Changing an antibody Fv against a tetratricopeptide repeat protein

The target, a tetratricopeptide repeat protein from Luteolibacter rhizosphaerae: MDFLLGRVTLIVVSNFTPREMPTIKQAEGLAELGLWEEAWETLDELSALDRIMPPALRIRLDCCPHMNAWLEGMEIAKLLRDGTAENRLAAAHFYLELARLYIENEEWEGARRAVQDCVMALPEGHEELLKDPAIAKMME

The starting antibody Fv: VH: QVQLVQSGAEVKKPGASVKVSCKASGYNFIKYLHHWVRQAPGQGLEWMGYIDPKKGTTKYNEKFKGKATMTSDTSASTAYMELSSLRSDDTAVYYCARQRPVQPKFDYWGQGTTVTVSS VL: DIVMTQSPSTLSASVGDRVTITCKASQSVSNLVAWYQQKPGKAPKLLISDASKLQSGVPSRFSGSGSGTEFTLTISSLQPDDFATYFCQQNSRNTSTFGQGTKLEIK

This is the structural model for those sequences.
């Protein structure tokens, strides 16, 4: 099943589907327990429409650093980084984890780009980023 | 220089276990996923899974769940794979390979460990 | 699981020939495909990553192309050192699947 199939389609759902709500809450609970792959697989049970909705995308993005799904996370972060404050926070958090990965790997150009993406997604978090010296160096 | 040096060849009887080692040198072990790939005689490459030594987590090809156990010792910069309940069709060369998580490539491989299972 | 289907399984060619090996994924893998060369008794050697990125030290006669579900490895002018088995690999979500291999034999 193509991970990104059906993206960019925004449809206003005129009624709730109670079946989808338990699945999203189950995936959220699994992620809170650190069961990242199980959360990911639970989200795969959603309809194609619900899989691209922000609540599902935010959970999936939270899983990405822990599942080494970095390239998938970059795609999801692009979908969320210009959205609501909640969506931008999720994207910024992912970019911060990506920057930390690059710093640990001494991949400095990647680290600088990830920190820049983090700041662009959530400019109001700028001062918090400066508290980590390794992150702050990438902002120079 | 980057090297992955694997333990020597093993000959085992059906029902036994074997533990193959893959010692890393020339790079920071915990930065890389360490994958295991098998190759039966005259056959292609078959991905078995990986260990993430930084997170202490594993991912297995479903075919090998319950058969293979992947572990690591970060202080020794060594990945391990144990195969249990060996059968004759487990006879193969077993390779380790490294990967950075954001780079979809296995850039360095061990020399391979031949495991022969015969009665 | 993502299945990688390689063709042909065996390819006979002469020194100087242009050869093309194709790999098809059962679902989209974006550009997350690598190509390996393997000689008898040796570990695989990485040739191409990210579908088309030539690895350091690999001769420029090797090239890769494709995205999504179809990928090719091309050797523009076959040399004696190129007779080997070639494998494609997908690496989506850091799980991996190899094609079954293409044995390139001297004609």
């Amino acid at each position: 099943m193509d991970f990104l199939l059906g993206r960019v389609t925004l449809i206003v759902v005129s009624n709730f589907t109670p079946r989808e709500m338990p699945t999203i809450k189950q995936a959220e609970g699994l992620a809170e327990l650190g069961l990242w792959e199980e959360a990911w697989e639970t989200l795969d049970e959603l309809s194609a429409l619900d899989r691209i909705m922000p609540p599902a995308l935010r959970i999936r993005l939270d899983c990405c650093p822990h599942m080494n799904a970095w390239l998938e996370g970059m795609e999801i972060a692009k979908l969320l980084r210009d959205g609501t404050a909640e969506n931008r926070l999720a994207a910024a958090h992912f970019y911060l984890e990506l920057a930390r990965l690059y710093i640990e790997n001494e991949e400095w150009e990647g680290a600088r780009r990830a920190v820049q993406d983090c700041v662009m997604a959530l400019p109001e978090g700028h001062e918090e980023l400066l508290k980590d010296p390794a992150i702050a160096k990438m902002m120079e | 220089q980057v090297q992955l040096v694997q333990s020597g060849a093993e000959v085992k009887k059906p029902g036994a276990s074997v533990k193959v080692s893959c010692k890393a040198s020339g790079y920071n072990f915990i930065k890389y996923l360490h994958h295991w790939v098998r190759q039966a005689p005259g056959q292609g490459l078959e991905w078995m899974g990986y260990i993430d030594p930084k997170k202490g987590t594993t991912k297995y090809n479903e075919k090998f769940k319950g058969k293979a156990t992947m572990t690591s010792d970060t202080s020794a910069s060594t990945a391990y794979m144990e195969l249990s309940s060996l059968r004759s069709d487990d006879t193969a060369v077993y390779y380790c390979a490294r990967q950075r998580p954001v780079q979809p490539k296995f850039d360095y491989w061990g020399q391979g460990t031949t495991v022969t299972v015969s009665s | 699981d993502i299945v990688m289907t390689q063709s042909p399984s065996t390819l006979s060619a002469s020194v100087g020939d242009r050869v093309t090996i194709t790999c098809k994924a059962s679902q989209s893998v974006s550009n997350l495909v690598a190509w390996y060369q393997q000689k008898p008794g040796k570990a695989p050697k990485l040739l191409i990553s990210d579908a088309s990125k030539l690895q350091s030290g690999v001769p420029s006669r090797f090239s890769g192309s494709g995205s999504g579900t179809e990928f090719t490895l091309t050797i523009s002018s076959l040399q004696p050192d190129d007779f080997a088995t070639y494998f494609c690999q997908q690496n989506s979500r850091n799980t991996s699947t190899f094609g079954q291999g293409t044995k390139l034999e001297i004609k």

The site combines hydrophobic helix residues (W40, W70, L71, Y102), a loop asparagine (N68) and many glutamates (E37, E72, E104, E106, E107). Antibody residues are always marked heavy or light, and unmarked residues are the target's. Numbering runs sequentially along each chain. All structures and binding effects described here are predicted by computation, and none has been measured.

Problem 1. The starting design is the first baseline. What does light S28T, which adds a methyl group in CDR-L1, do to it?

Solution. The variant comes out ahead in the prediction and becomes the baseline. Light S28 only grazes target D2, and the threonine has no consistent partner at this stage, so the contacts do not explain the gain.

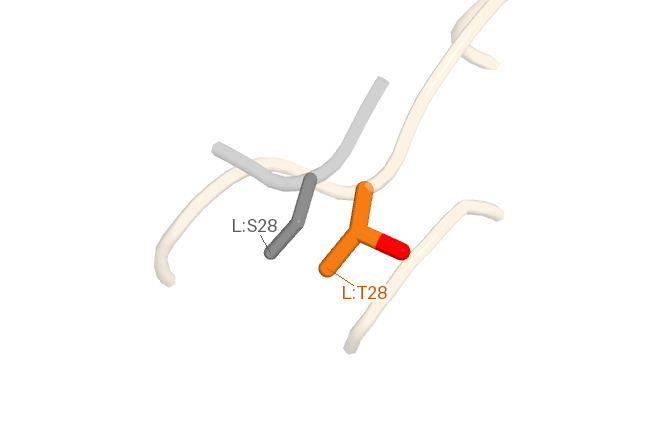
Light S28T, with the old binder laid onto the new pose, the old side chain gray and the new one orange; target residues, blue in close-ups, are too distant to appear here. Each close-up shows one of several predicted models, with close polar atoms joined by dashes; a bond that most other predictions lack is treated as absent in the text.

Problem 2. How does the baseline respond to heavy K31N/R100G, in CDR-H1 and CDR-H3, together with light L32Y in CDR-L1?

Solution. This is expected to be a far weaker binder, and the baseline stays. Beforehand, heavy K31 hydrogen-bonds to the backbone of E104 and rests against N105, heavy R100 forms a salt bridge with E107, and light L32 lies against L71. The variant cannot be placed reliably on the target, so its contacts are unknown. Glycine cannot make the salt bridge and may loosen the loop, but this round does not separate the three changes.

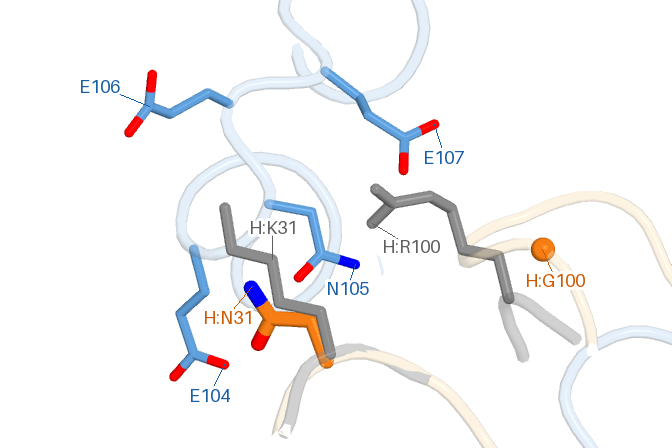
Heavy K31N/R100G, laid onto the earlier design's pose, with target E104, N105, E106 and E107.

Problem 3. What happens when heavy K31N is made alone?

Solution. It comes out ahead in the prediction and is carried forward. Asparagine keeps the bond to the E104 backbone and the packing against N105, and adds a hydrogen bond to N105. A short amide seems to suit this polar spot better than a long lysine, even though hydrogen bonds from heavy K55 to N68 and from light S92 to E72 disappear. The previous setback therefore probably involves heavy R100G, light L32Y or both.

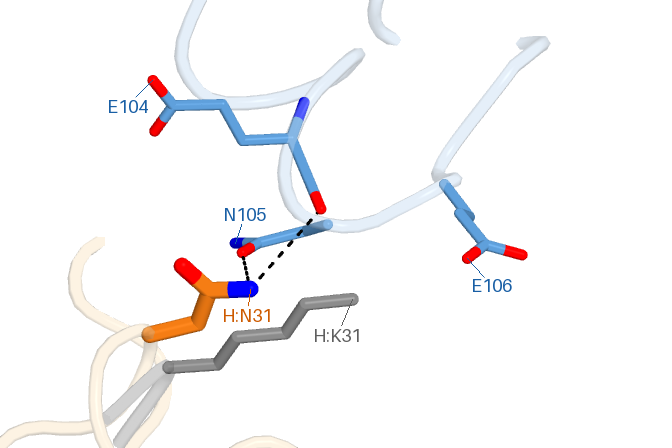
Heavy K31N beside target E104, N105 and E106.

Problem 4. Heavy K55G removes a side chain from CDR-H2. How does the design fare?

Solution. It falls far behind in the prediction and is dropped. Heavy K55 hydrogen-bonds to the backbone of P65 and leans on H66, whereas the glycine variant has no dependable modelled position. The change takes away reach and positive charge while freeing the backbone, and any of these could matter.

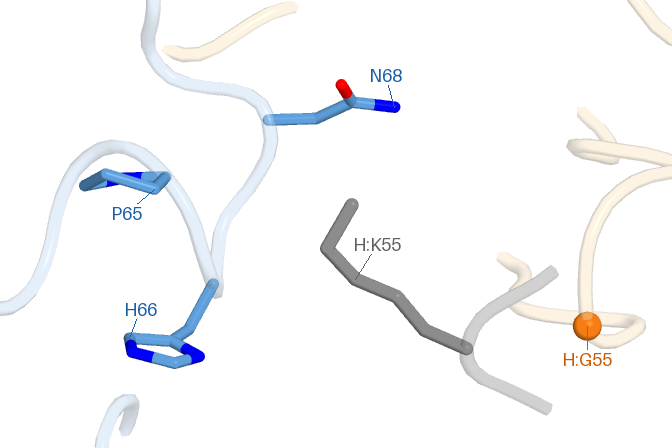
Heavy K55G with target P65, H66 and N68.

Problem 5. What is the effect of combining heavy Y50S/D52N in CDR-H2 with light N94W in CDR-L3?

Solution. A much weaker binder is expected, so none of these is kept. All three original residues hold one short stretch of the target: heavy Y50 hydrogen-bonds to the M67 backbone, heavy D52 to N68, and light N94 to the backbone of N68, against which it also packs. How the variant would sit is uncertain. Shortening one side chain, neutralizing another and enlarging the third plausibly disrupts this network, though no single change can be blamed.

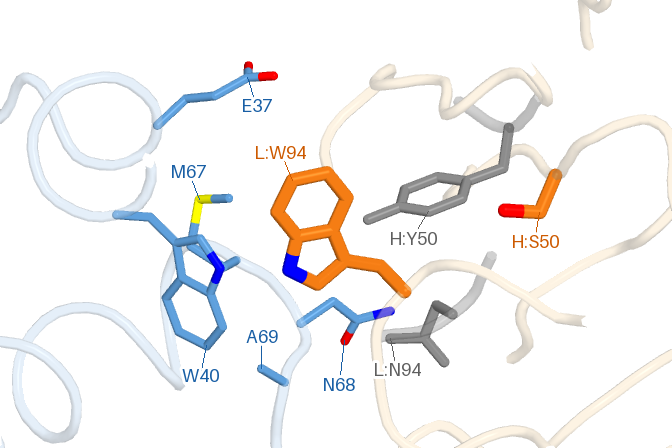
Light N94W and heavy Y50S with target E37, W40, M67, N68 and A69.

Problem 6. Heavy K55Q puts a fairly long, neutral, polar side chain in CDR-H2. How does it compare with the lysine?

Solution. Glutamine comes out far behind in the prediction, and the lysine stays. No trustworthy arrangement emerges to show what becomes of the contacts with P65 and H66. Because glutamine can donate hydrogen bonds and lacks glycine's backbone freedom, the two results together suggest that lysine's charge, or its full reach, is what counts on this acidic target.

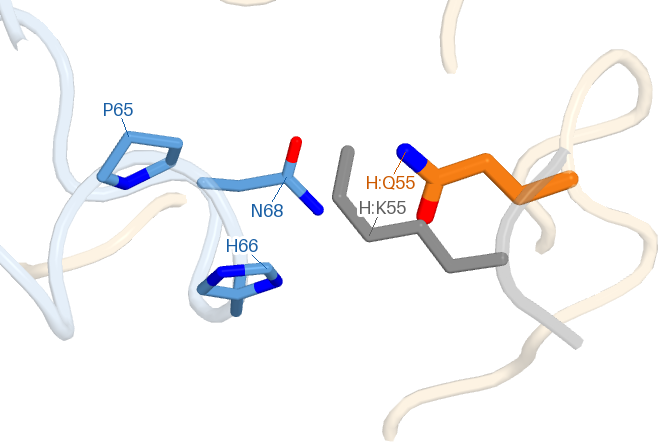
Heavy K55Q with target P65, H66 and N68.

Problem 7. What follows from heavy P104S, which trades a rigid ring in CDR-H3 for a small polar side chain?

Solution. The serine variant is expected to be a stronger binder and takes over as the baseline. Proline packs against L71, while serine only brushes it. Reduced contact does not account for a gain; perhaps the loop settles more comfortably without proline's constraint.

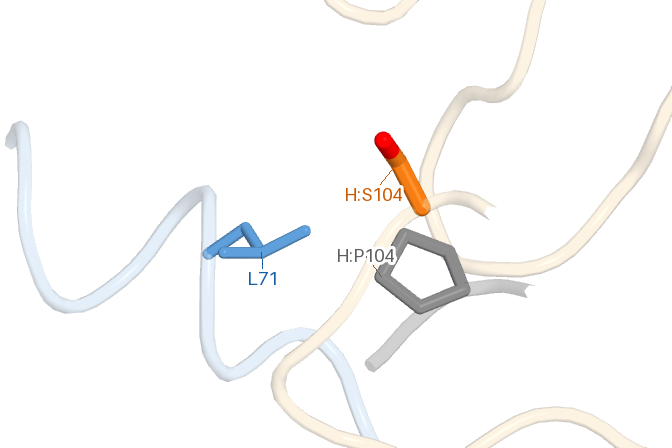
Heavy P104S next to target L71.

Problem 8. Light T95R brings a long, positive side chain into CDR-L3. Does it help or hurt?

Solution. It puts the design ahead in the prediction and is kept. Threonine has no lasting contact with the target, whereas arginine just reaches E37, and light N94 stops packing against N68. The new contact is marginal here, but attraction to the glutamate is a reasonable explanation.

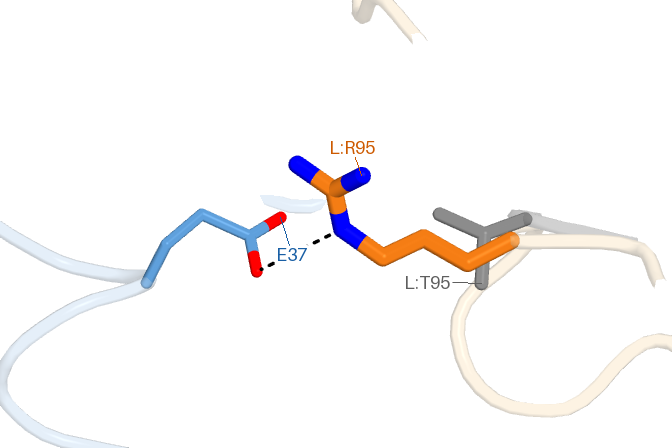
Light T95R and target E37, with the old binder laid onto the new pose.

Problem 9. How does an aromatic ring in CDR-L1, introduced by light L32F, affect the design?

Solution. The prediction is about level, and the baseline keeps leucine. Phenylalanine preserves the packing on L71 and extends it to E72. Elsewhere, light S30 gains a hydrogen bond to E75 and heavy L33 loses its contact with N68, so gains and losses may cancel. A ring is evidently tolerated, which shifts suspicion in round 2 toward heavy R100G, although tyrosine's hydroxyl could behave differently.

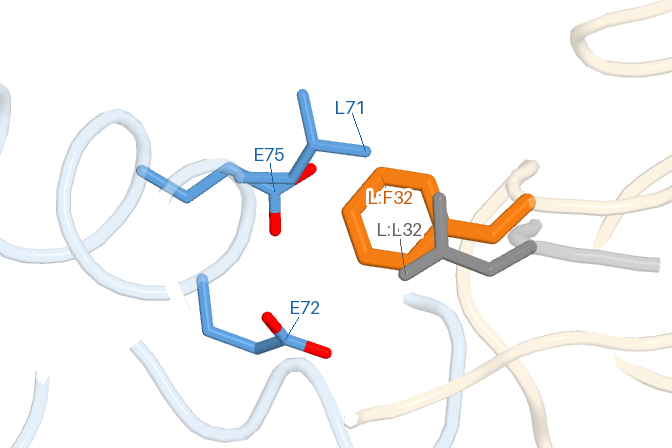
Light L32F with target L71, E72 and E75.

Problem 10. Heavy N28T exchanges one small polar residue for another in CDR-H1. What results?

Solution. Expected binding is much the same, and the change is not adopted. Neither side chain engages the target consistently, which fits the lack of effect.

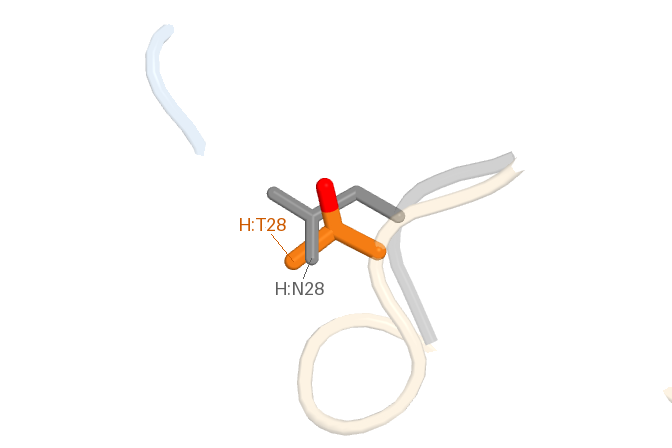
Heavy N28T, with no target residue near enough to draw.

Problem 11. What does light K53T, which removes a positive charge from CDR-L2, do?

Solution. It roughly ties with the baseline in the prediction and is set aside in this round. Neither lysine nor threonine holds a target contact here. Compared with heavy K55, this suggests that the value of a positive charge depends on where it sits.

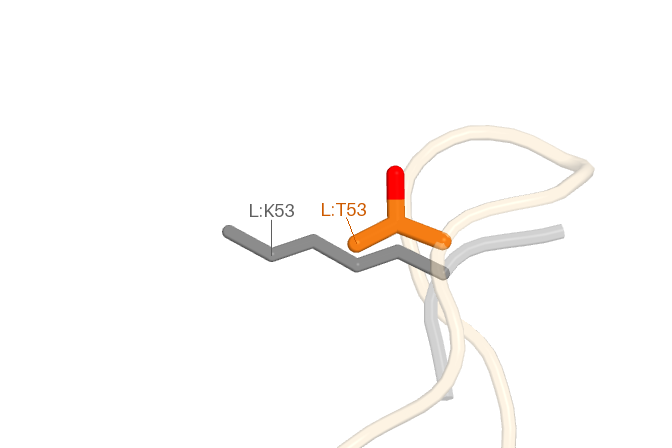
Light K53T, with no target residue close enough to show.

Problem 12. Light S30F makes a small CDR-L1 residue large and hydrophobic. Where does that leave the design?

Solution. Far behind in the prediction, so serine remains. Light S30 nestles against F3, but phenylalanine loses that contact and only skims E75. The ring may be too large for serine's place, leaving it near a charged residue that offers little hydrophobic surface.

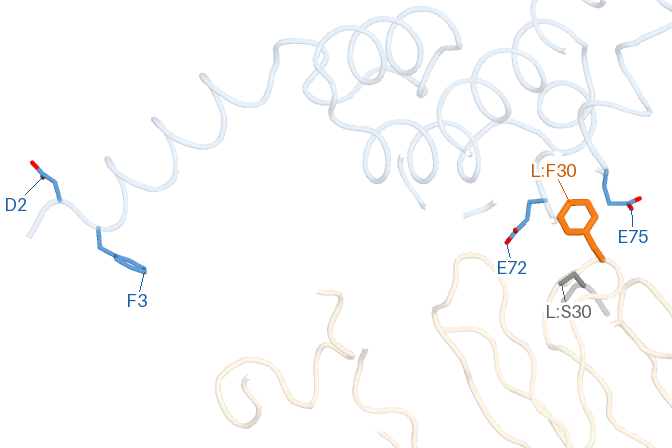
Light S30F with target D2, F3, E72 and E75.

Problem 13. How do heavy I30T/Q103E, in CDR-H1 and CDR-H3, and light K53T perform together?

Solution. The combination is expected to be a stronger binder, and all three changes enter the baseline. Heavy position 103 grazes L71 as either glutamine or glutamate, and the other two positions have no regular target partner before or after. The contacts leave the gain unexplained. Light K53T makes little difference alone, which hints at the heavy changes, but neither is isolated.

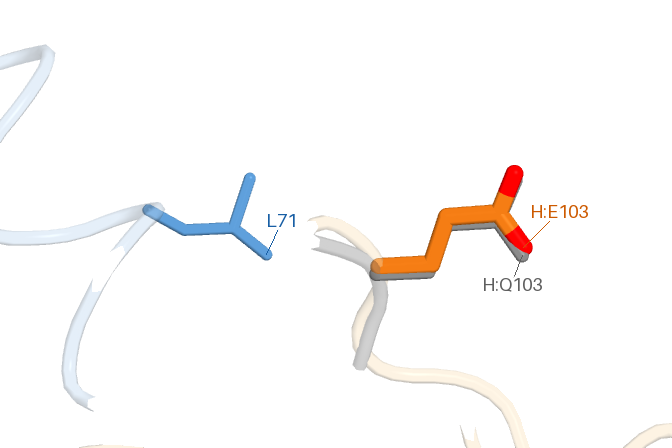
Heavy Q103E near target L71.

Problem 14. Heavy D52E lengthens an acidic CDR-H2 side chain by one carbon. What is the outcome?

Solution. The variant comes out about even in the prediction, and aspartate stays. Glutamate retains the hydrogen bond to N68, so either carboxylate appears to serve. Heavy K55 loses its bond to the P65 backbone at no evident net cost, supporting the idea that this lysine contributes more than that bond.

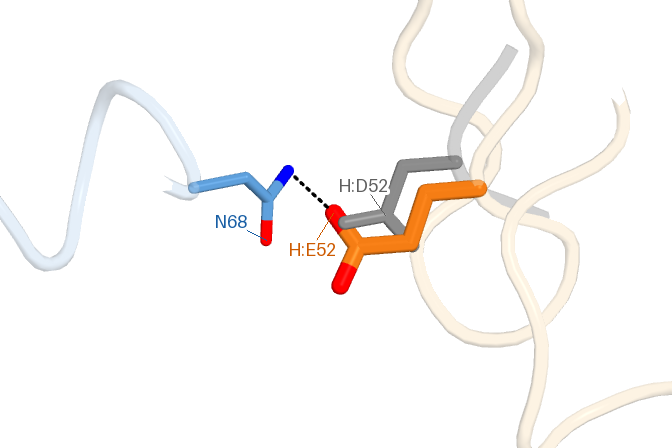
Heavy D52E beside target N68.

The best design overall is the baseline from round 13. It carries heavy I30T/K31N/Q103E/P104S and light S28T/K53T/T95R, has a confidently modelled interface, and is expected to be a far stronger binder than the start.

Its sequence: VH: QVQLVQSGAEVKKPGASVKVSCKASGYNFTNYLHHWVRQAPGQGLEWMGYIDPKKGTTKYNEKFKGKATMTSDTSASTAYMELSSLRSDDTAVYYCARQRPVESKFDYWGQGTTVTVSS VL: DIVMTQSPSTLSASVGDRVTITCKASQTVSNLVAWYQQKPGKAPKLLISDASTLQSGVPSRFSGSGSGTEFTLTISSLQPDDFATYFCQQNSRNRSTFGQGTKLEIK

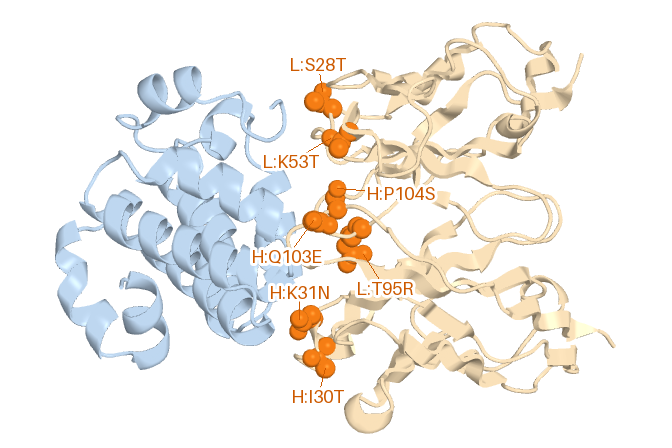
The whole final complex, with the target pale blue, the binder pale orange and side chains that differ from the start as orange spheres.

Against this target, the predictions favor positive side chains placed at particular glutamates. In the final model, heavy K59, light R93 and light R95 all form salt bridges with E37, and heavy R100 pairs with E107. Lysine is also strongly preferred to glycine or glutamine at heavy 55. Placement seems to matter more than total charge, since round 13 makes the antibody more negative and still comes out ahead.

Around N68, the modelled interface relies on hydrogen bonds from a carboxylate at heavy 52 and from light N94, with heavy L33 packed alongside. At E104 and N105, it favors a short amide at heavy 31, accompanied by hydrogen bonds from heavy K54. The hydrophobic patch is met by heavy V102 on W70, M74 and Y102, and by leucine or phenylalanine at light 32 on L71. Serine is preferred to proline at heavy 104, and threonine to serine at light 28, which rests against D2 in the final model.

The predictions argue against replacing heavy K55 with a neutral residue or putting a bulky ring at light 30. They also disfavor reworking heavy Y50, heavy D52 and light N94 at once, and giving up heavy R100, although those changes are seen only in combinations.